# Mutating a helical minibinder against a RidA family protein

Target, a RidA family protein from Chloroflexota: MFEQTRIPVRSALAETFPYSRAVRIGSIITVSGTGAYSPDGQIVGPHDPYQQAVRIYQIIDDALRHFGVTRDDVAHVGIHLTHIAHWEAVGRAHKEYFFSEPPSVTLTQVSGLLYPEMLVLIDAMAVIA

Starting binder, an 88-residue minibinder: SEEDEGLSDDEKEEKKKKRNKMAETIISALRDMRAELREELDALREALEDAGDLDEEEQERLEGQIEDIKSTGAMILDYMWEAYNLMQ

This is the structural model for those sequences.
């Protein structure tokens, strides 16, 4: 039996589509696909994929800190773009965040994300050593 | 913000542009510092990998320098994030 903890989400979206910000089961931490939400629920940088990726990594970093782990414990990130040409801008934010211990990466273009202003969605998995 | 009272819409927009330019300049300088740290980190890691006859004291010294660089790089990112948040 694995220990389980969750960071809850309390929003209108979570009422319709229940999910957690992040989940720990045993040694594995998963962080839900994360958009560039401001504290008031708007998308930061609606035309700026770099700004969105920076905000996304700030949110992911906060979730990791909740479980007492850091960016260096991240094993994998999934990066999902609405336009593949944004890969370089998102890559700059990614390189800034993963300064010393880069994770494995899947980077894809998708046909759409939840909101038209949402250019980038990033999920993450960390492992507690 | 109290200084902004009495400003026209054009004056408020110009003040915002100047603040954003200052933040971008700070971010660029911090990014350049991290790039230099990254080069140093890579050189230290290469030195550890190539040095088959380093004594234990020298190996520990290089490892300590690596940890200092990693910590400094993380701290600089915090400052970049603060400057970036000013551009909101």
């Amino acid at each position: 039996m694995f220990e389980q903890t969750r960071i809850p989400v309390r929003s209108a979206l979570a009422e319709t589509f229940p999910y957690s910000r992040a989940v720990r089961i045993g040694s594995i931490i998963t962080v839900s696909g994360t958009g560039a939400y401001s504290p008031d629920g708007q998308i930061v940088g609606p035309h700026d994929p770099y700004q969105q990726a920076v905000r996304i990594y700030q949110i992911i970093d906060d979730a990791l800190r909740h479980f007492g782990v850091t960016r260096d414990d991240v094993a994998h990130v999934g990066i999902h773009l609405t336009h593949i040409a944004h890969w370089e801008a998102v890559g700059r934010a990614h390189k800034e965040y993963f300064f010393s211990e880069p994770p494995s990466v899947t980077l894809t273009q998708v046909s759409g994300l939840l909101y038209p202003e949402m250019l980038v969605l990033i999920d993450a998995m960390a492992v507690i050593a | 913000s109290e200084e902004d009272e009495g400003l026209s819409d054009d004056e408020k927009e110009e003040k915002k542009k100047k603040r954003n330019k200052m933040a971008e300049t700070i971010i660029s300088a911090l990014r350049d510092m991290r790039a230099e740290l990254r080069e140093e980190l890579d050189a230290l890691r290469e030195a550890l990998e190539d040095a088959g006859d380093l004594d234990e004291e020298e190996q520990e010294r290089l490892e300590g320098q690596i940890e200092d660089i990693k910590s400094t790089g993380a701290m600089i990112l915090d400052y970049m994030w603060e400057a970036y948040n000013l551009m909101q």

The site lay on two helical stretches of the target, one including Tyr50, Gln51, Val54, Tyr57, Gln58 and Asp61, the other Glu96 and Tyr97. Beyond them came a loop bearing Phe99, Ser100 and Glu101. The binder met this surface with two helices. Helix 1 reached Tyr50, Glu96 and the loop, while helix 2 ran from the loop across both helical stretches.

All structures and binding effects described here came from computation, and none was measured. Each mutant was built on the best design so far, called the template, and judged against it.

## Around Tyr97 and the Phe99 loop

The first mutant changed binder Leu41 to Ala and Trp81 to Lys, and the predicted verdict was a severely impaired binder. In the template, Leu41 had rested against target Ser100, and Trp81 had covered target Tyr57, Gln58, Asp61 and Tyr97. The mutant could not be placed reliably on the target, so its contacts were unknown. Trading a broad aromatic ring for a flexible, charged chain may have cost much of the packing, but the shortening of Leu41 could also have contributed. Both mutations were discarded.

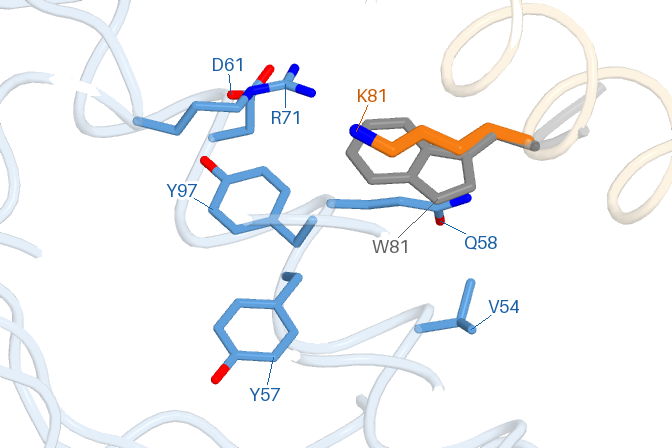
Trp81 to Lys, with the mutant laid onto the earlier design's pose near target Tyr57, Gln58, Asp61 and Tyr97; the old side chain is gray, the new one orange and the target's residues blue. Dashes in these pictures mark polar contacts in a single prediction; the text goes by what most predictions agree on, which may be fewer bonds.

With binder Ile69 changed to Ser, the predicted interface became neither stronger nor weaker. The isoleucine on helix 2 had leaned on target Phe99, which the small, polar serine only grazed. Elsewhere, binder Arg38 came to lie against target Lys95. Helix 1 also held Phe99, which may explain why this hydrophobic contact was dispensable. The template kept Ile69.

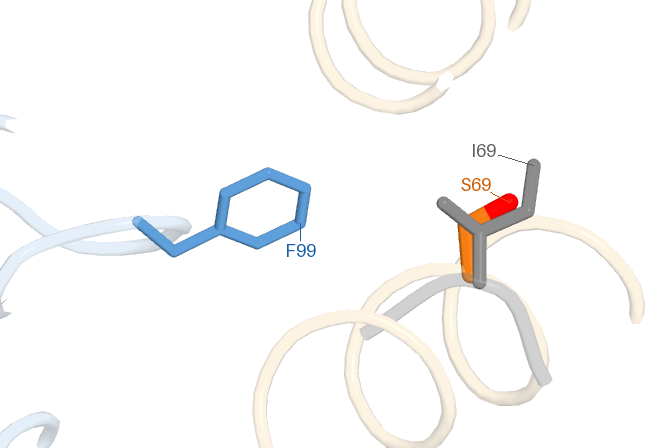
Ile69 to Ser, shown with target Phe99.

When introduced into the binder, Asn85 to His had no clear effect on predicted binding. Near the end of helix 2, the asparagine had only brushed target Gln58, and the histidine found no lasting partner. With little apparently lost or gained, the mutation was not adopted.

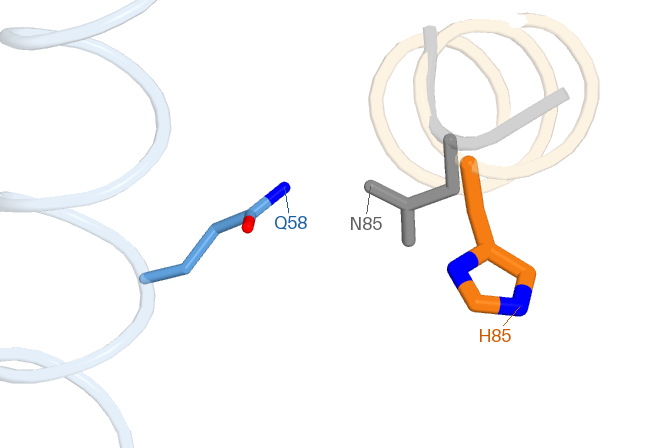
Asn85 to His, shown with target Gln58.

For binder Arg45 to His, the computed result was parity with the template. The arginine on helix 1 had formed a hydrogen bond to the backbone of target Ser100 and a salt bridge with Glu101. The shorter, mostly uncharged histidine kept neither. Exposed polar pairs often contribute little because water competes for both partners, and that may have applied here. Arg45 stayed.

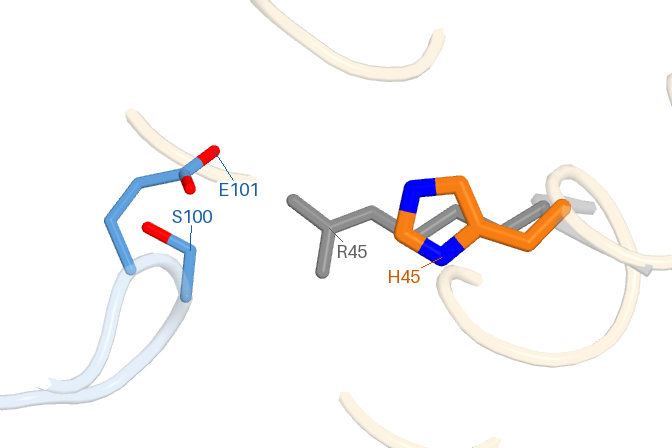
Arg45 to His, shown with target Ser100 and Glu101.

The verdict on binder Arg34 to Leu was a predicted improvement. The arginine on helix 1 had hydrogen-bonded to the backbone of target Glu96 and lain against Phe99. Leucine gave up the hydrogen bond but fitted against both residues, while binder Arg38 gained packing and a backbone hydrogen bond with target Lys95. A compact hydrophobic side chain probably suited the phenyl ring and the carbon portion of the glutamate, without the cost of partly burying a charge. This mutant became the template.

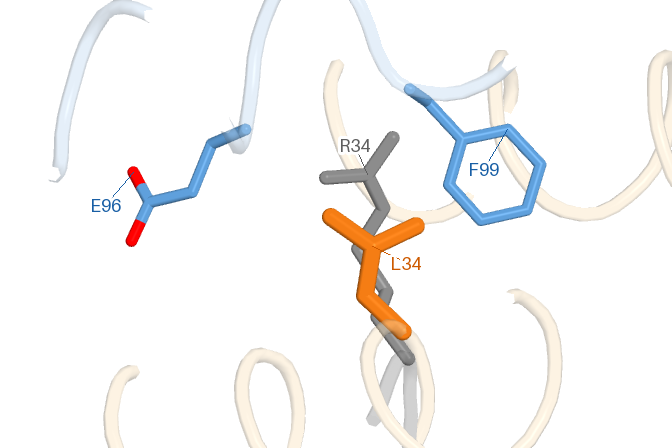
Arg34 to Leu, shown with target Glu96 and Phe99.

## The binder's ends and the Tyr50 helix

Changing binder Gln88 to Phe left the modelled interface about as strong as before. This C-terminal glutamine had hydrogen-bonded to target Gln51, and the phenylalanine lay against that same residue instead. Exchanging a polar contact for a small nonpolar one seemed to be an even trade, and the template was unchanged.

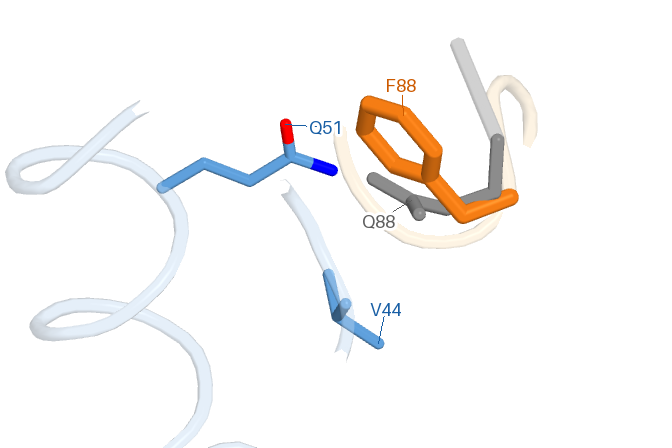
Gln88 to Phe, shown with target Val44 and Gln51.

Introduced together, binder Tyr84 to His and Gln88 to Phe improved predicted binding. In the current template, Tyr84 had both touched and hydrogen-bonded to target Tyr50. His84 lost that bond but nestled against Tyr50 and Val54. Phe88, again giving up the hydrogen bond to Gln51, now spread across target Val44, Gln51, Val54 and Arg55.

Because Phe88 alone had made no difference, the gain appeared to require His84. The smaller ring, one helical turn away, may have let the phenylalanine settle onto the valines. His84 was never tried alone, however, so it could have acted either by itself or through its partner. Both mutations entered the template.

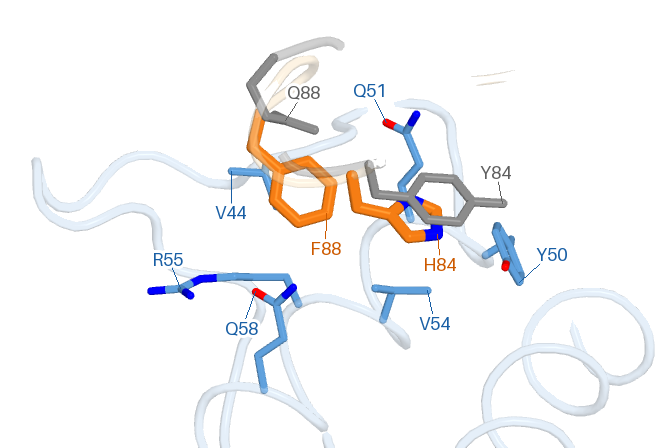
Tyr84 to His and Gln88 to Phe, shown with target Val44, Tyr50, Gln51, Val54 and Arg55.

Binding was next computed for binder Glu5 to Ala, and it matched that of the template. Position 5 sat in the N-terminal loop, where neither side chain made a persistent contact with the target. Removing a charge so far from the site apparently mattered little, and Glu5 was retained.

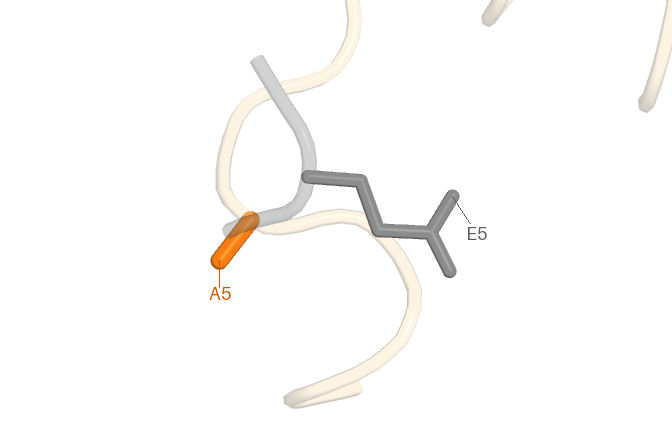
Glu5 to Ala, with the old binder laid onto the new pose and no target residue near enough to be drawn.

## The Glu96 and Phe99 surface

The mutant combining binder Arg31 to Gln with Leu37 to Val was predicted to be an improved binder. Arg31 had hydrogen-bonded to target Tyr50 and formed a salt bridge with Glu96. Gln31 hydrogen-bonded to both, so a neutral amide could evidently link these two parts of the site. Val37 lay against target Phe99, as the leucine had.

Elsewhere, binder Arg45 added a hydrogen bond to target Ser100, while binder Ile69 and Met80 lost their contacts with Phe99 and Glu96, respectively. Two shorter side chains on helix 1 may have let the binder seat itself a little differently, though neither mutation could be credited separately. Both were carried forward.

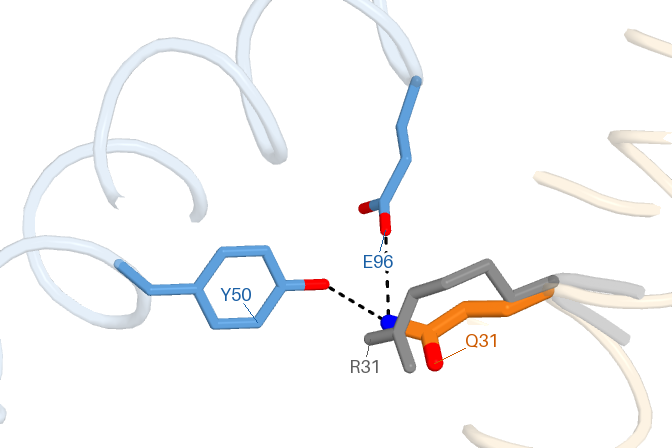
Arg31 to Gln, shown with target Tyr50 and Glu96.

Under binder Ala74 to Ser, the predicted interface neither strengthened nor weakened. The alanine on helix 2 had lightly touched target Arg71 and Phe99, and the serine formed a hydrogen bond with Arg71. That bond may only have repaid the cost of taking both groups out of water. The template kept Ala74.

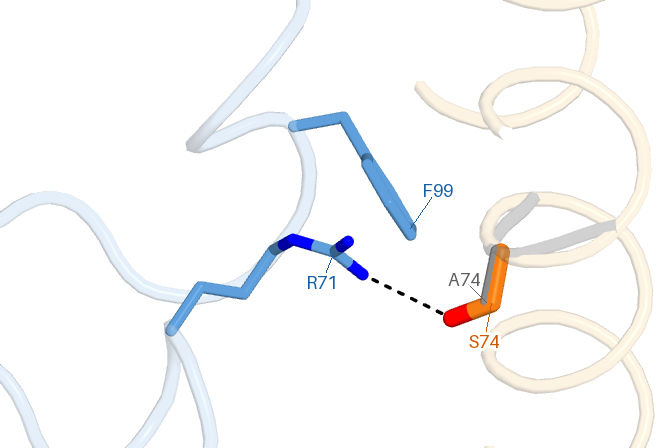
Ala74 to Ser, shown with target Arg71 and Phe99.

Returning binder Val37 to Leu while changing Leu77 to Met impaired predicted binding. Position 37 touched target Phe99 with either side chain. Leu77, on helix 2, had rested on target Glu96 and Tyr97, but methionine kept only Glu96. Binder Ile69 and Met80 regained their old contacts, and Arg45 lost its added hydrogen bond to Ser100.

Those shifts reversed the ones that had accompanied Val37, suggesting that position 37 influenced how the binder sat. The loss could have come from that reversal, from the missing Tyr97 contact, or from both. Neither mutation was kept.

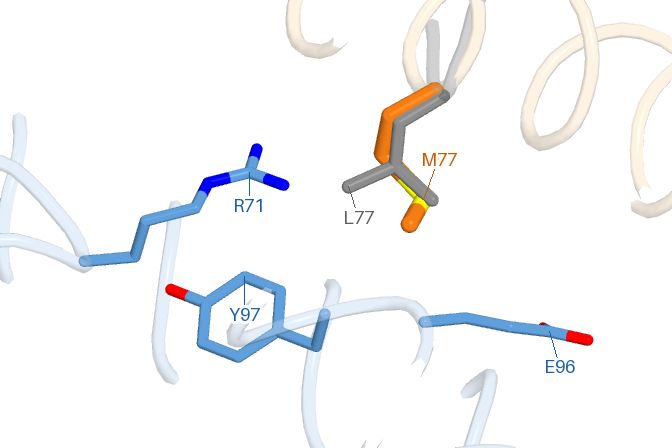
Leu77 to Met, shown with target Arg71, Glu96 and Tyr97.

## Along the faces of both helices

For binder Glu56 to Thr together with Trp81 to Phe, the computed result was level with the template. Position 56 had no stable contact with the target before or after. Phe81 preserved the tryptophan's contacts with target Tyr57, Gln58, Asp61 and Tyr97 and also reached Val54. Binder Leu77 picked up target Arg71 and Phe99, but binder Asp78 came close to the similarly charged target Asp61, perhaps offsetting the extra packing.

Set beside the earlier mutant containing Lys81, this suggested that the patch suited an aromatic ring without strictly needing tryptophan. The template remained as it was.

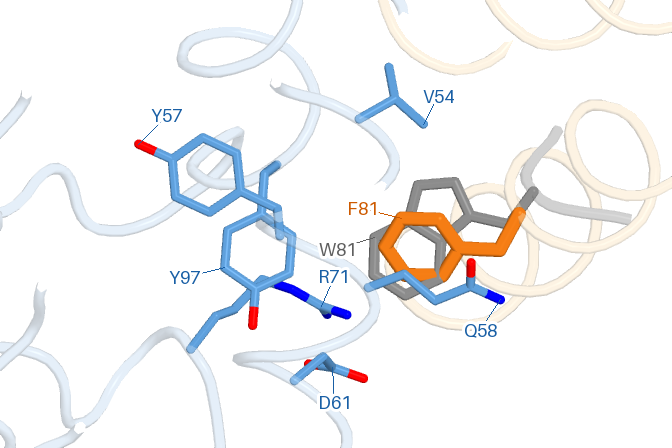
Trp81 to Phe, shown with target Val54, Tyr57, Gln58, Asp61 and Tyr97.

Binder Leu34 to Val, paired with Leu41 to Lys, drew a predicted verdict of impaired binding. The shorter valine still touched target Phe99 but no longer reached Glu96. Lys41 kept the leucine's contact with target Ser100 and added a hydrogen bond to its backbone, while binder Arg45 lost its hydrogen bonds to that residue. A backbone hydrogen bond from binder Arg38 to target Lys95 appeared, as did a contact between binder Met80 and target Glu96.

Valine may have underfilled its space, or lysine may simply have displaced Arg45 as the partner of Ser100 while crowding positive charges together. The effects could not be separated, and both mutations were dropped.

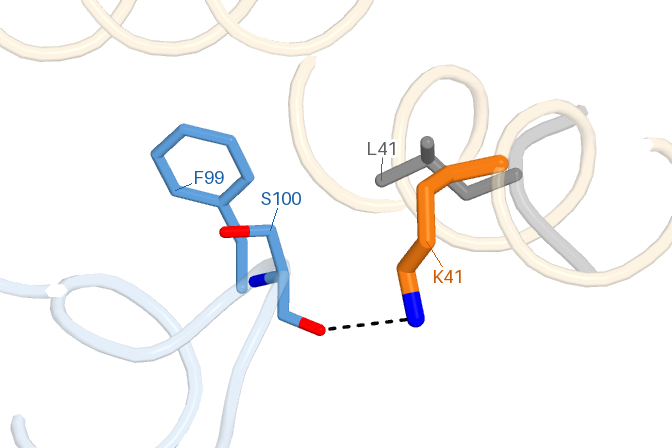
Leu41 to Lys, shown with target Phe99 and Ser100.

With binder Ala74 changed to Val and Leu77 to Tyr, the modelled interface became weaker. Val74 only skimmed target Arg71 and Phe99, as alanine had, and Tyr77 met Glu96 and Tyr97, as leucine had. Binder Gln31 and Met80 gained packing against Glu96, but Trp81 lost touch with target Tyr57. The added bulk on helix 2 may have nudged the tryptophan out of place, although either mutation could have been responsible. The template kept Ala74 and Leu77.

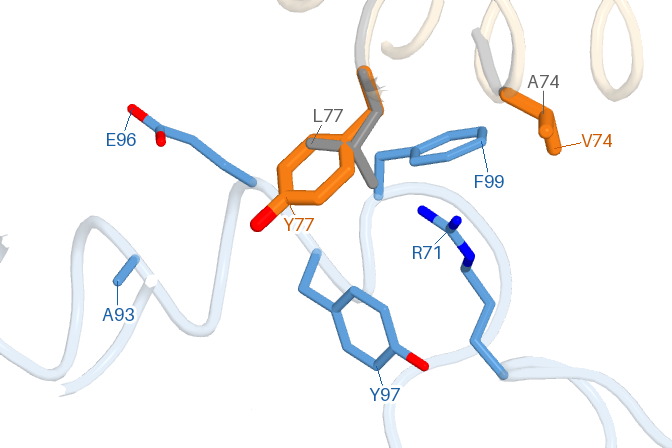
Leu77 to Tyr and Ala74 to Val, shown with target Arg71, Glu96, Tyr97 and Phe99.

Introducing Glu24 to Arg into the binder left predicted binding essentially unchanged. This helix 1 position did not engage the target with either side chain, which probably explained why even a charge reversal was tolerated. It was not carried forward.

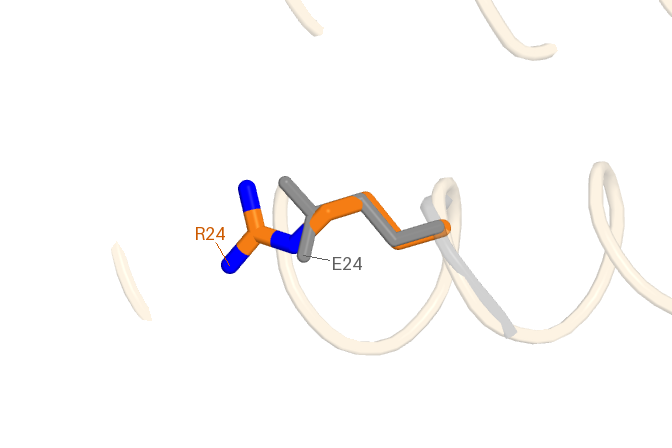
Glu24 to Arg, with no target residue near enough to be drawn.

For binder Leu34 to Tyr, the computed result was a loss relative to the template. Tyrosine retained the contacts with target Glu96 and Phe99 and hydrogen-bonded to the Glu96 backbone, as the original arginine had. Binder Arg38 gained a backbone hydrogen bond to target Lys95, and binder Phe88 reached target Gln58. Binder Arg45 exchanged one hydrogen bond to Ser100 for packing.

The contacts alone did not explain the loss. Taken with the arginine and valine results, it suggested that position 34 preferred a nonpolar side chain of intermediate size. Leu34 stayed.

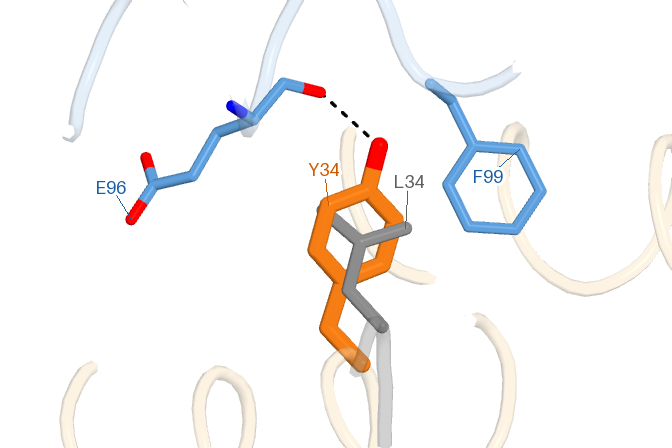
Leu34 to Tyr, shown with target Glu96 and Phe99.

## The whole interface

The best design overall carried Arg31 to Gln, Arg34 to Leu, Leu37 to Val, Tyr84 to His and Gln88 to Phe. Its predicted binding was far better than that of the starting binder, and its interface was modelled with confidence.

Final binder: SEEDEGLSDDEKEEKKKKRNKMAETIISALQDMLAEVREELDALREALEDAGDLDEEEQERLEGQIEDIKSTGAMILDYMWEAHNLMF

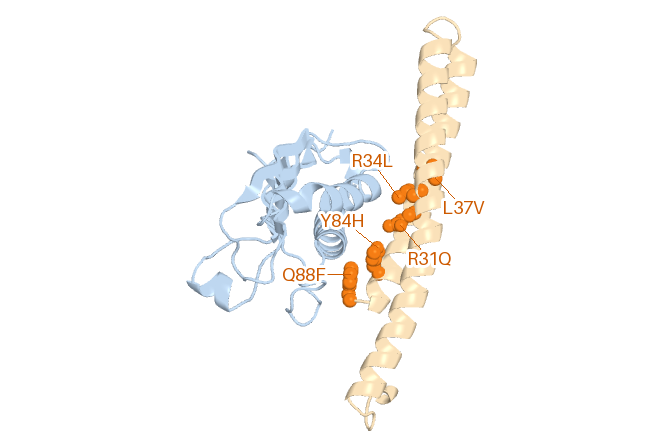
The whole final complex, with the target in pale blue, the binder in pale orange and the side chains that differ from the start as orange spheres.

On helix 1, the predictions favored leucine at binder position 34, against target Glu96 and Phe99. They also favored, as a pair, a neutral Gln31 linking target Tyr50 to Glu96 and a small hydrophobic Val37 beside Phe99. On helix 2, they supported Leu77 over target Glu96 and Tyr97, and an aromatic residue at 81, tryptophan or phenylalanine, across Tyr57, Gln58, Asp61 and Tyr97. At the C-terminal end, they favored His84 with Phe88, covering the patch around target Tyr50 and Val54.

Binder Arg45 and Lys70 formed salt bridges with target Glu101, and Lys70 another with Asp72, although Arg45 had been replaceable in the starting design. Positions 5, 24, 69 and 85 also tolerated the changes tried.

The predictions argued against arginine or tyrosine at binder position 34. Less certainly, because these came in double mutants, they argued against valine at 34, alanine or lysine at 41, methionine or tyrosine at 77, and lysine at 81. Extra hydrogen bonds alone brought no dependable gain, and the modelled target seemed chiefly to reward side chains sized to fit around Val54, Tyr97 and Phe99.